# Design review: a nanobody against a Thermonema CRISPR-associated protein

The target was a CRISPR-associated protein from Thermonema.

Target sequence: MSGQVYKKCLINLSNHPFEGWGEAQKQAAIREFGAVEDLPFPEIPPQWGIEEVNRLAEEMTQQIVERQPLALHLAGEFTFCYQLVKRLEAAGIRCVVATSRRMVQQLADNRKEVRFEFVRFRDYYSLK

Starting nanobody, numbered sequentially along the chain: EVQLVESGGGLVQPGGSLRLSCAASGRIDDDFIMAWFRQAPGQEREFVAGIALKIGATLYADSVRGRFTNSRDNSKNTLYLQMNSLRAEDTAVYYCAARRVRGRPINSPPSDWAYWGQGTLVTVSS

Folding the sequences together gives this model.
Amino acid sequence: MSGQVYKKCLINLSNHPFEGWGEAQKQAAIREFGAVEDLPFPEIPPQWGIEEVNRLAEEMTQQIVERQPLALHLAGEFTFCYQLVKRLEAAGIRCVVATSRRMVQQLADNRKEVRFEFVRFRDYYSLK
Amino acid sequence: EVQLVESGGGLVQPGGSLRLSCAASGRIDDDFIMAWFRQAPGQEREFVAGIALKIGATLYADSVRGRFTNSRDNSKNTLYLQMNSLRAEDTAVYYCAARRVRGRPINSPPSDWAYWGQGTLVTVSS
Repeated sequence: MSGQVYKKCLINLSNHPFEGWGEAQKQAAIREFGAVEDLPFPEIPPQWGIEEVNRLAEEMTQQIVERQPLALHLAGEFTFCYQLVKRLEAAGIRCVVATSRRMVQQLADNRKEVRFEFVRFRDYYSLK
Repeated sequence: EVQLVESGGGLVQPGGSLRLSCAASGRIDDDFIMAWFRQAPGQEREFVAGIALKIGATLYADSVRGRFTNSRDNSKNTLYLQMNSLRAEDTAVYYCAARRVRGRPINSPPSDWAYWGQGTLVTVSS
């Protein structure tokens, strides 16, 4: 069993754990990927330059490659996500992100309600 | 066209080491993954180790993790497999293989690989 530590699933690399996803998004992920495993999004200190970001992206790439997920759901700090997607594409690992429709309803007193409805998992890059 | 030539196989005692080489020539670039597969008598080819050329990310079969190391010489398009702590069950013909990434994982099945070497025999025996 040591060689099968990870099930093939969607790895969720974001600040929003699977448990907190809306029901539509949860069901879409289970339907397409079978299961979801959370991987905590790393802290990206604002004082870092590209060299530190690249080093972390390299380390994370190797970890994800070893887990062999069906895909990686990735959302977070822009520069890290960009570097990680580039590397994972070169290793043949599918990367996706949930999309949503912004719904705005005007309320009294110049307030407004903003809701987000899940739409789909969109690929970061073409698989072919 | 890509051509792959393996070398370095031989007879070695259990616990010993060997280093296999795979010289790649032709139109190979960073959009490739290179890997070692092996085939023991009566068995299907199995993935051993692979490397995504653009970024150097590596993947190992569980049976060889910690004992085998995949590396490359960027200047010579040569892939190496350093095999340490060899065991009888490592006896096989070892094949070098290459394919374009094309959205498929490093350890994709043998049918996904476009280019193969001729193989080099490794025998681990007392």

All structures and binding outcomes described here were computed, not measured.

## 1. Asp31→Tyr

The first mutant put an aromatic ring in place of the binder's Asp31, a CDR1 residue with no steady hold on the target. Predicted binding was greatly diminished by the change. No reliable pose emerged, so contacts could not explain the loss. The starting design remained the baseline.

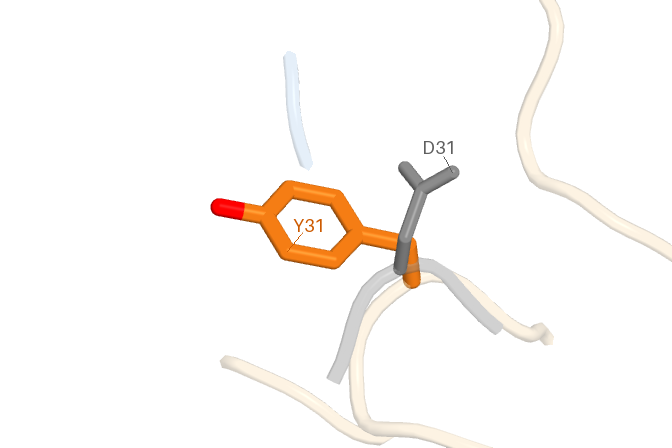
Asp31→Tyr, with the old side chain in gray and the new one in orange; target residues, blue in these close-ups, were too distant to draw. Throughout, dashed lines are the polar contacts of just the one model drawn; the text counts only contacts that most of the models share.

## 2. Phe32→Tyr + Arg104→Lys

Phe32 in CDR1 had no lasting target contact, and Arg104 in CDR3 only grazed the target's Ala91 and Gly92. In the mutant with tyrosine and lysine at these positions, predicted recognition of the target was intact.

Tyr32 still made no steady contact and Lys104 grazed the same residues, while the binder's Pro105 gained packing on target Tyr6. Both changes were conservative and peripheral, which probably explained their small effect. Neither was kept.

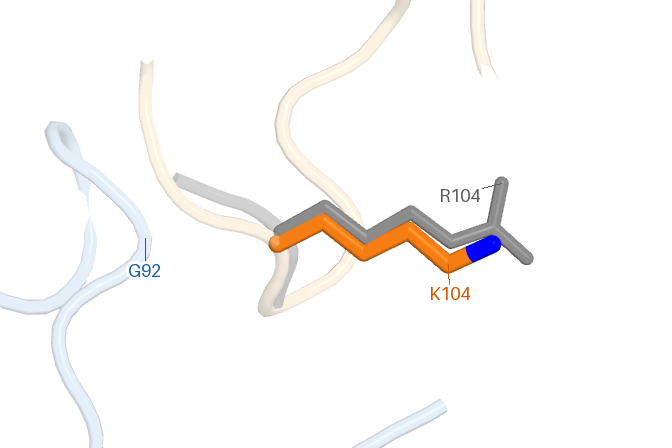
Arg104→Lys beside target Gly92.

## 3. Ala52→Met + Pro105→Leu

Ala52 in CDR2 rested against target Ala91, and Pro105 in CDR3 lightly touched target Gln68, Ala91 and Gly92. Once methionine and leucine were in the sequence, predicted affinity was far lower.

The complex could not be modelled with confidence. Methionine may have been too large for the alanine's space, or CDR3 may have needed proline's rigidity, but the pair left the cause unresolved. The baseline stood.

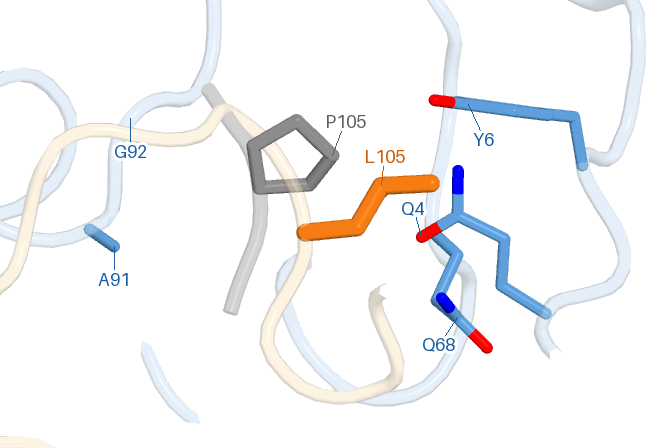
Pro105→Leu with target Gln4, Tyr6, Gln68, Ala91 and Gly92.

## 4. Arg102→Val

Arg102 in CDR3 made only glancing contact with target Leu127. Following its replacement by a short, branched valine, the complex showed severely impaired binding in the prediction.

No dependable pose was found, and so marginal a contact did not account for a loss this large. Arginine stayed.

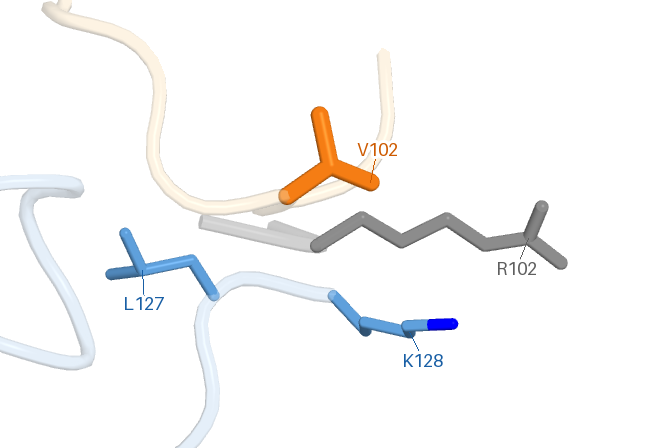
Arg102→Val near target Leu127 and Lys128.

## 5. Val101→Lys + Trp113→Tyr

This mutant changed two CDR3 residues: Val101, which packed against target Ala90, and Trp113, which had no stable target contact. Predicted binding was sharply diminished.

The binder's placement became uncertain. A long, charged lysine plausibly suited the small nonpolar surface of target Ala90 poorly, although losing tryptophan could also have unsettled the loop. Both changes were dropped.

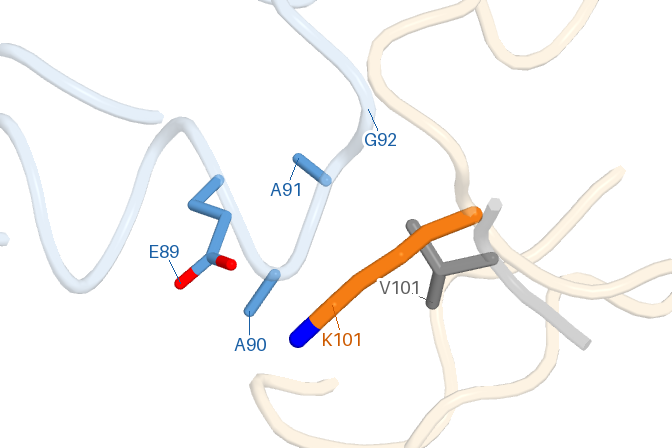
Val101→Lys with target Glu89, Ala90, Ala91 and Gly92.

## 6. Gly103→Trp

Gly103 in CDR3, lacking a side chain, merely brushed the target's Gly92 and Leu127. In the tryptophan mutant, predicted recognition was better.

Trp103 lay against target Gly92, Arg94, Tyr125 and Leu127 and hydrogen-bonded to Tyr125. The pose shifted, with the binder's Pro105 now packing on target Gln68 and its Ile106 forming a backbone hydrogen bond to the same residue. The indole, a broad ring with a hydrogen-bond donor, probably suited this mixed polar and nonpolar patch, which glycine had left uncovered. This mutant became the baseline.

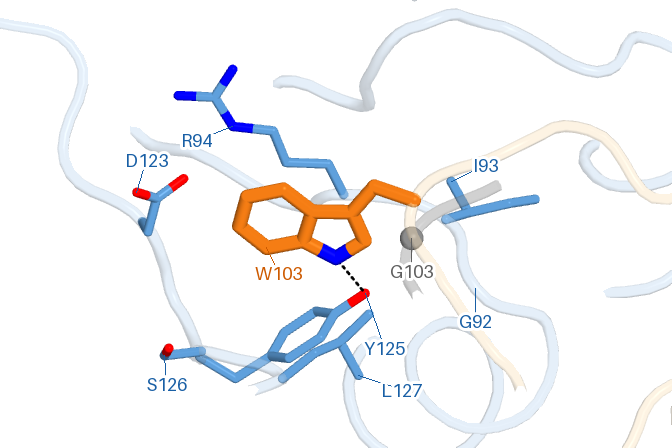
Gly103→Trp, with the old binder laid onto the new pose, among target residues including Gly92, Arg94, Tyr125 and Leu127.

## 7. Lys54→Met + Val101→Phe

Lys54 in CDR2 and Val101 in CDR3 both leaned on Ala90, in a target helix. With methionine and phenylalanine in their places, computed affinity was much lower.

There was no trustworthy pose to inspect. Both mutants that replaced Val101 had now fared badly, suggesting a need for a compact side chain, though each carried a second change that could have been responsible. The Trp103 baseline was retained.

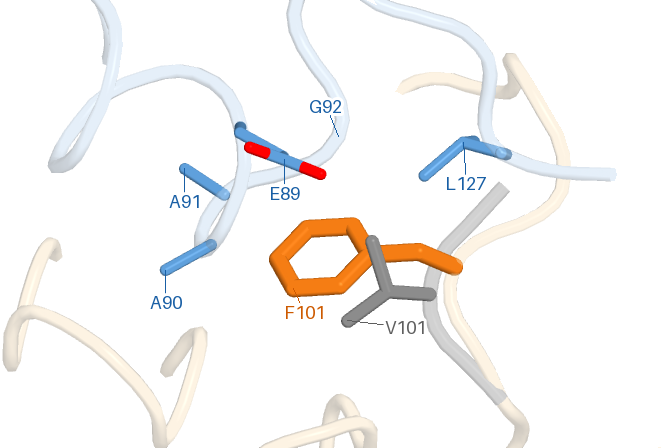
Val101→Phe, laid onto the earlier design's pose, with target Glu89, Ala90, Ala91, Gly92 and Leu127.

## 8. Leu59→His + Ile106→Lys

Leu59 in CDR2 packed against target Glu66 and Gln68, and the backbone of Ile106 in CDR3 hydrogen-bonded to that same glutamine. Following the changes to histidine and lysine, modelled binding was heavily impaired.

The mutant had no well-defined position on the target. Making two hydrophobic side chains polar may have disrupted packing around target Gln68, but their effects could not be separated. Neither change went forward.

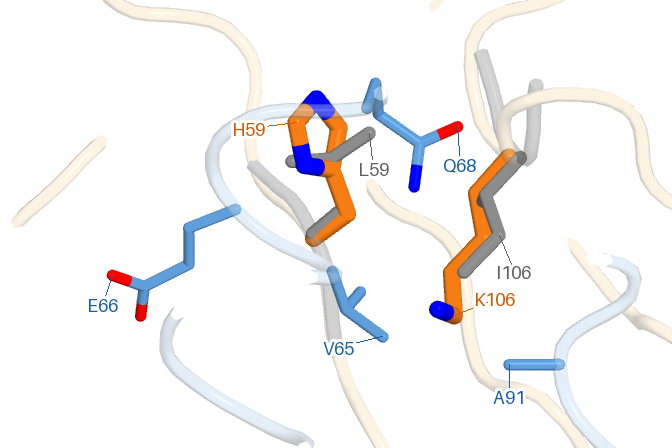
Leu59→His + Ile106→Lys, laid onto the earlier design's pose, with target Val65, Glu66, Gln68 and Ala91.

## 9. Lys54→Glu

Here the charge was reversed at the binder's Lys54, which sat against target Ala90. Predicted binding was greatly diminished by the reversal.

Glu54 still packed on that alanine, and the binder's Trp103 gained contact with target Asp123, so the contacts did not explain the decline. Repulsion from the target's nearby Glu89 was one possibility in this background. The baseline kept its lysine.

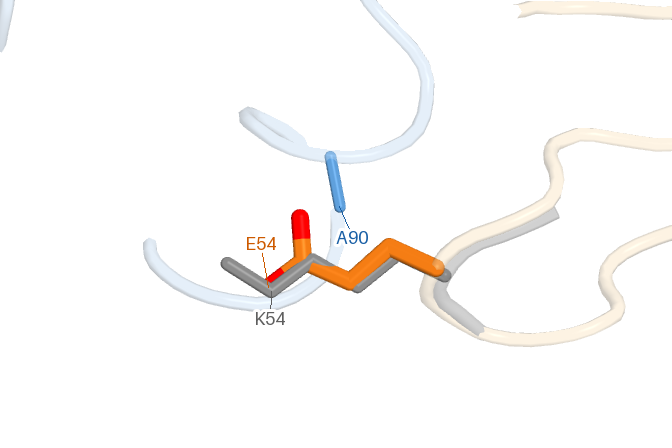
Lys54→Glu beside target Ala90.

## 10. Thr58→Ser + Arg102→Tyr

Thr58 in CDR2 hydrogen-bonded through its backbone to target Gln62, while Arg102 in CDR3 skimmed target Gly92 and Leu127. In the mutant carrying serine and tyrosine, predicted recognition was poorer.

Ser58 preserved the backbone bond, and Tyr102 made the same faint contacts as arginine. The added ring thus found no firm packing, but the reason for the loss was not apparent. The pair was set aside.

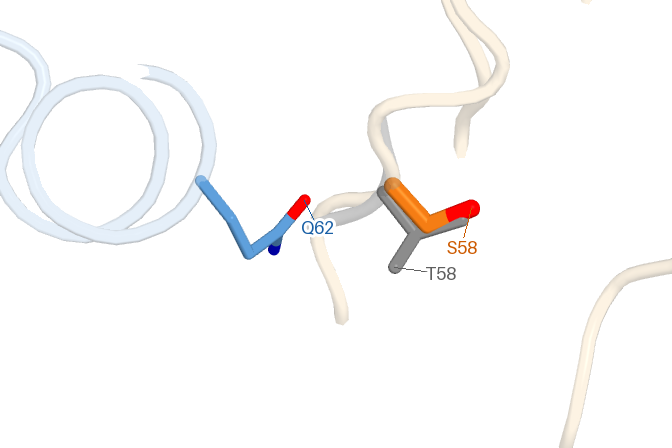
Thr58→Ser beside target Gln62.

## 11. Ile55→Tyr + Arg104→Gln

Ile55 in CDR2 lay against Arg87 and Ala90 on a target helix, and Arg104 in CDR3 just reached target Gly92. Once tyrosine and glutamine were in place, predicted affinity was higher.

Tyr55 kept the isoleucine's contacts and extended to target Lys86. Gln104 only brushed target Tyr6 and Gly92, and the binder's Asn107 gained a hydrogen bond to the backbone of target Gly3. An aromatic ring can lie along the long side chains of lysine and arginine, making Tyr55 a plausible contributor, although neither change was tested alone. Both joined Trp103 in the baseline.

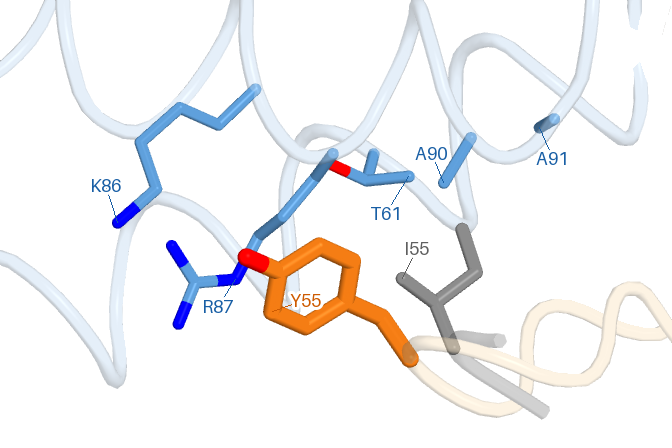
Ile55→Tyr with target Thr61, Lys86, Arg87, Ala90 and Ala91.

## 12. Gln104→Tyr

The binder's new Gln104 was only loosely in touch with target Tyr6 and Gly92. Following its change to tyrosine, the complex showed essentially unchanged binding in the prediction.

Tyr104 made a backbone hydrogen bond to target Tyr6, but the bonds from Ile106 to target Gln68 and from Asn107 to target Gly3 disappeared. Gain and loss along CDR3 may have cancelled. Glutamine was retained.

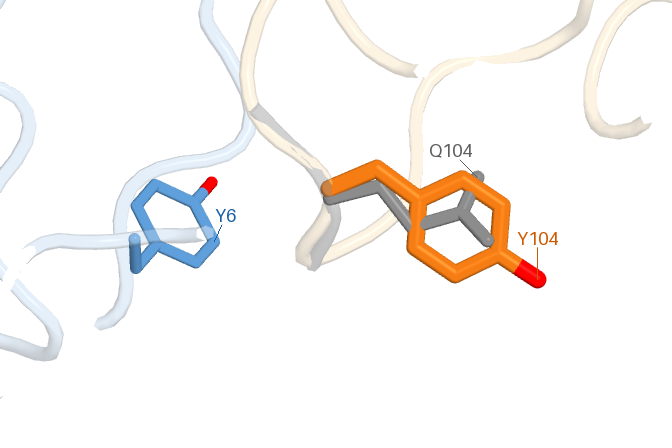
Gln104→Tyr beside target Tyr6.

## 13. Leu59→Val + Arg102→Val

Valine here replaced both the binder's Leu59, which packed on target Glu66 and Gln68, and its Arg102, which grazed target Gly92 and Leu127. Predicted binding was largely unaffected.

The shorter Val59 barely reached target Val65 and Glu66, while Val102 kept the arginine's light contacts. Arg102→Val alone had been very damaging in mutant 4, so its effect depended on the surrounding sequence. Perhaps Trp103 now held the loop well enough to tolerate it. The baseline did not change.

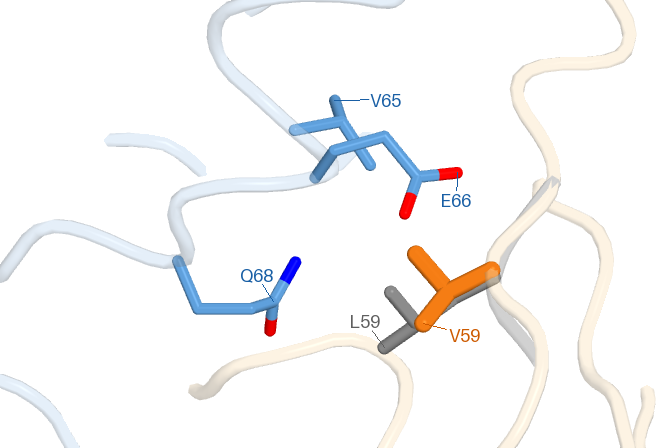
Leu59→Val with target Val65, Glu66 and Gln68.

## 14. Leu59→Phe + Pro105→Val

The binder's Leu59 and Pro105 both rested on target Gln68, with the leucine also meeting target Glu66 and the proline target Tyr6. In the mutant with phenylalanine and valine, predicted recognition was far poorer.

Phe59 packed against target Val65 and Gln68, whereas Val105 lost target Tyr6 and scarcely touched Gln68. Hydrogen bonds formed from Thr58 to target Gln62 and between the backbones of Gln104 and target Gly92, but Asn107 lost its bond to target Gly3. Losing proline's packing and rigidity would fit both this result and mutant 3, though neither isolated it. Both changes were discarded.

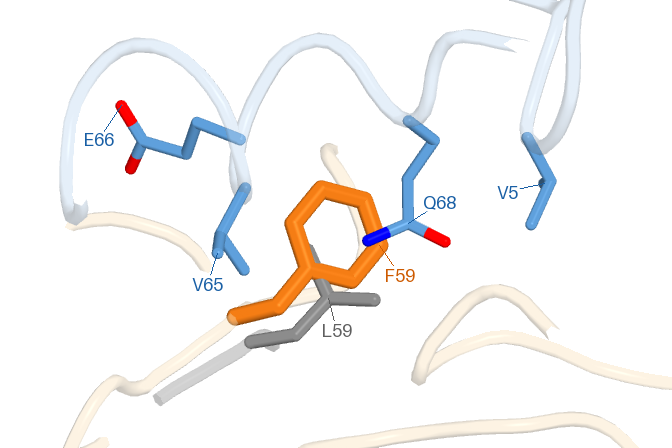
Leu59→Phe with target Val5, Val65, Glu66 and Gln68.

## 15. Asp31→Tyr + Lys54→Glu

Asp31 in CDR1 still had no steady target contact, and Lys54 in CDR2 still packed on target Ala90. Once tyrosine and glutamate were in the sequence together, computed affinity was higher.

Tyr31 packed against target Glu89 and Lys128, hydrogen-bonding to the glutamate and to the lysine's backbone, while Glu54 only grazed target Ala90. The binder's Arg100 also bonded to the backbone of target Lys128. Its Asn107 exchanged the bond to target Gly3 for a backbone-to-backbone bond with target Gln4 and a hydrogen bond to target Gln68. That last residue lost its contacts with the binder's Leu59 and Ile106.

Each change had been strongly unfavorable alone on an earlier baseline. The intervening changes may have positioned CDR1 where tyrosine could reach the target's C-terminus, or the two changes may have depended on each other. Both entered the baseline.

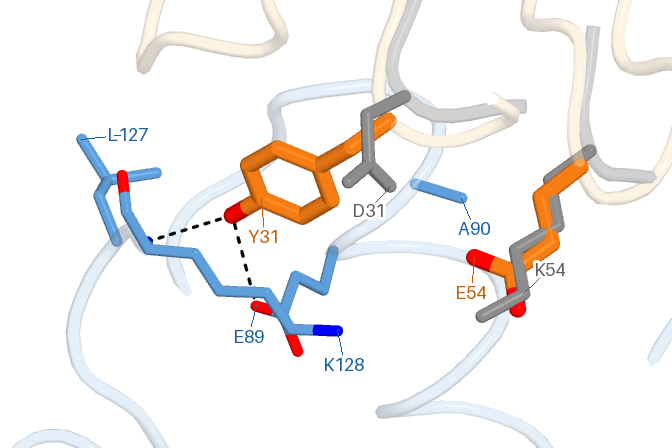
Asp31→Tyr + Lys54→Glu with target Glu89, Ala90, Leu127 and Lys128.

## 16. Pro109→Ser

Pro109 in CDR3 sat against Gly3, near the target's N-terminus. Following the change to serine, modelled binding was about the same.

Ser109 touched target Gly3 and Gln4 only lightly, and the binder's Pro105 gained packing on that glutamine. This stretch of the target may have been flexible enough to accommodate either small residue. Proline was kept.

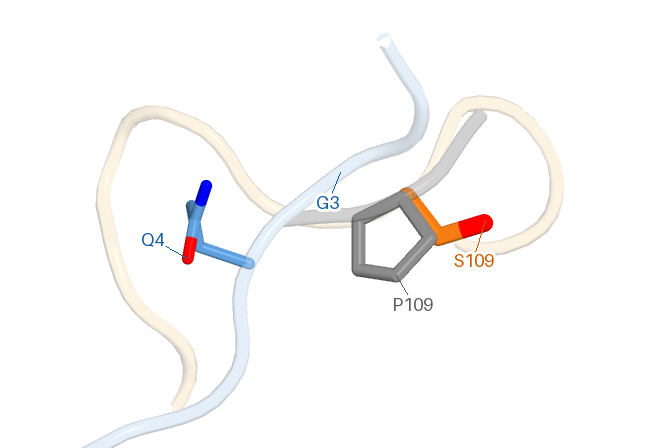
Pro109→Ser with target Gly3 and Gln4.

## The best design and what the target favored

The best design was mutant 15, which carried Asp31→Tyr + Lys54→Glu + Ile55→Tyr + Gly103→Trp + Arg104→Gln. Its predicted binding was far better than that of the starting nanobody, and its interface was modelled with confidence.

Final sequence: EVQLVESGGGLVQPGGSLRLSCAASGRIDDYFIMAWFRQAPGQEREFVAGIALEYGATLYADSVRGRFTNSRDNSKNTLYLQMNSLRAEDTAVYYCAARRVRWQPINSPPSDWAYWGQGTLVTVSS

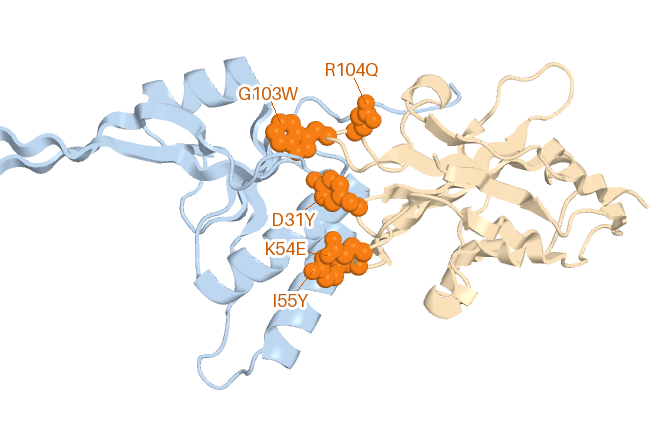
The whole final complex, with the target in pale blue, the binder in pale orange and the side chains that differ from the start as orange spheres.

The predictions favored aromatic side chains where they could cover new target surface. The clearest case was the binder's Trp103, against target Arg94, Tyr125 and Leu127, the only improvement traced to a single change. Tyr55 along target Lys86, Arg87 and Ala90, and Tyr31 with its hydrogen bonds to target Glu89 and Lys128, each arrived in a favorable pair. Mutants with rings at binder positions 59, 101, 102 or 104 brought no predicted gain.

Around these anchors, the predictions favored keeping compact nonpolar binder residues: Ala52 on target Ala91, Val101 on target Ala90, and Pro105 on target Val5 and Tyr6. Every mutant that replaced one of them fared far worse, although always alongside another change. Polar links completed the modelled interface, including the Thr58 backbone to target Gln62, Arg100 to target Lys128, the Gln104 backbone to target Tyr6, Asn107 to target Gln4 and Gln68, and a salt bridge from framework Arg65 to target Glu66. Binder positions 104 and 109 were tolerant, and mutants with an aliphatic residue at 59 fared better than those with histidine or phenylalanine.

The predictions argued against adding bulk or charge at the compact positions, and against transferring Tyr31 or Glu54 singly on the assumption that it would help. Those two were favored only together, in a binder that already carried Trp103, Tyr55 and Gln104.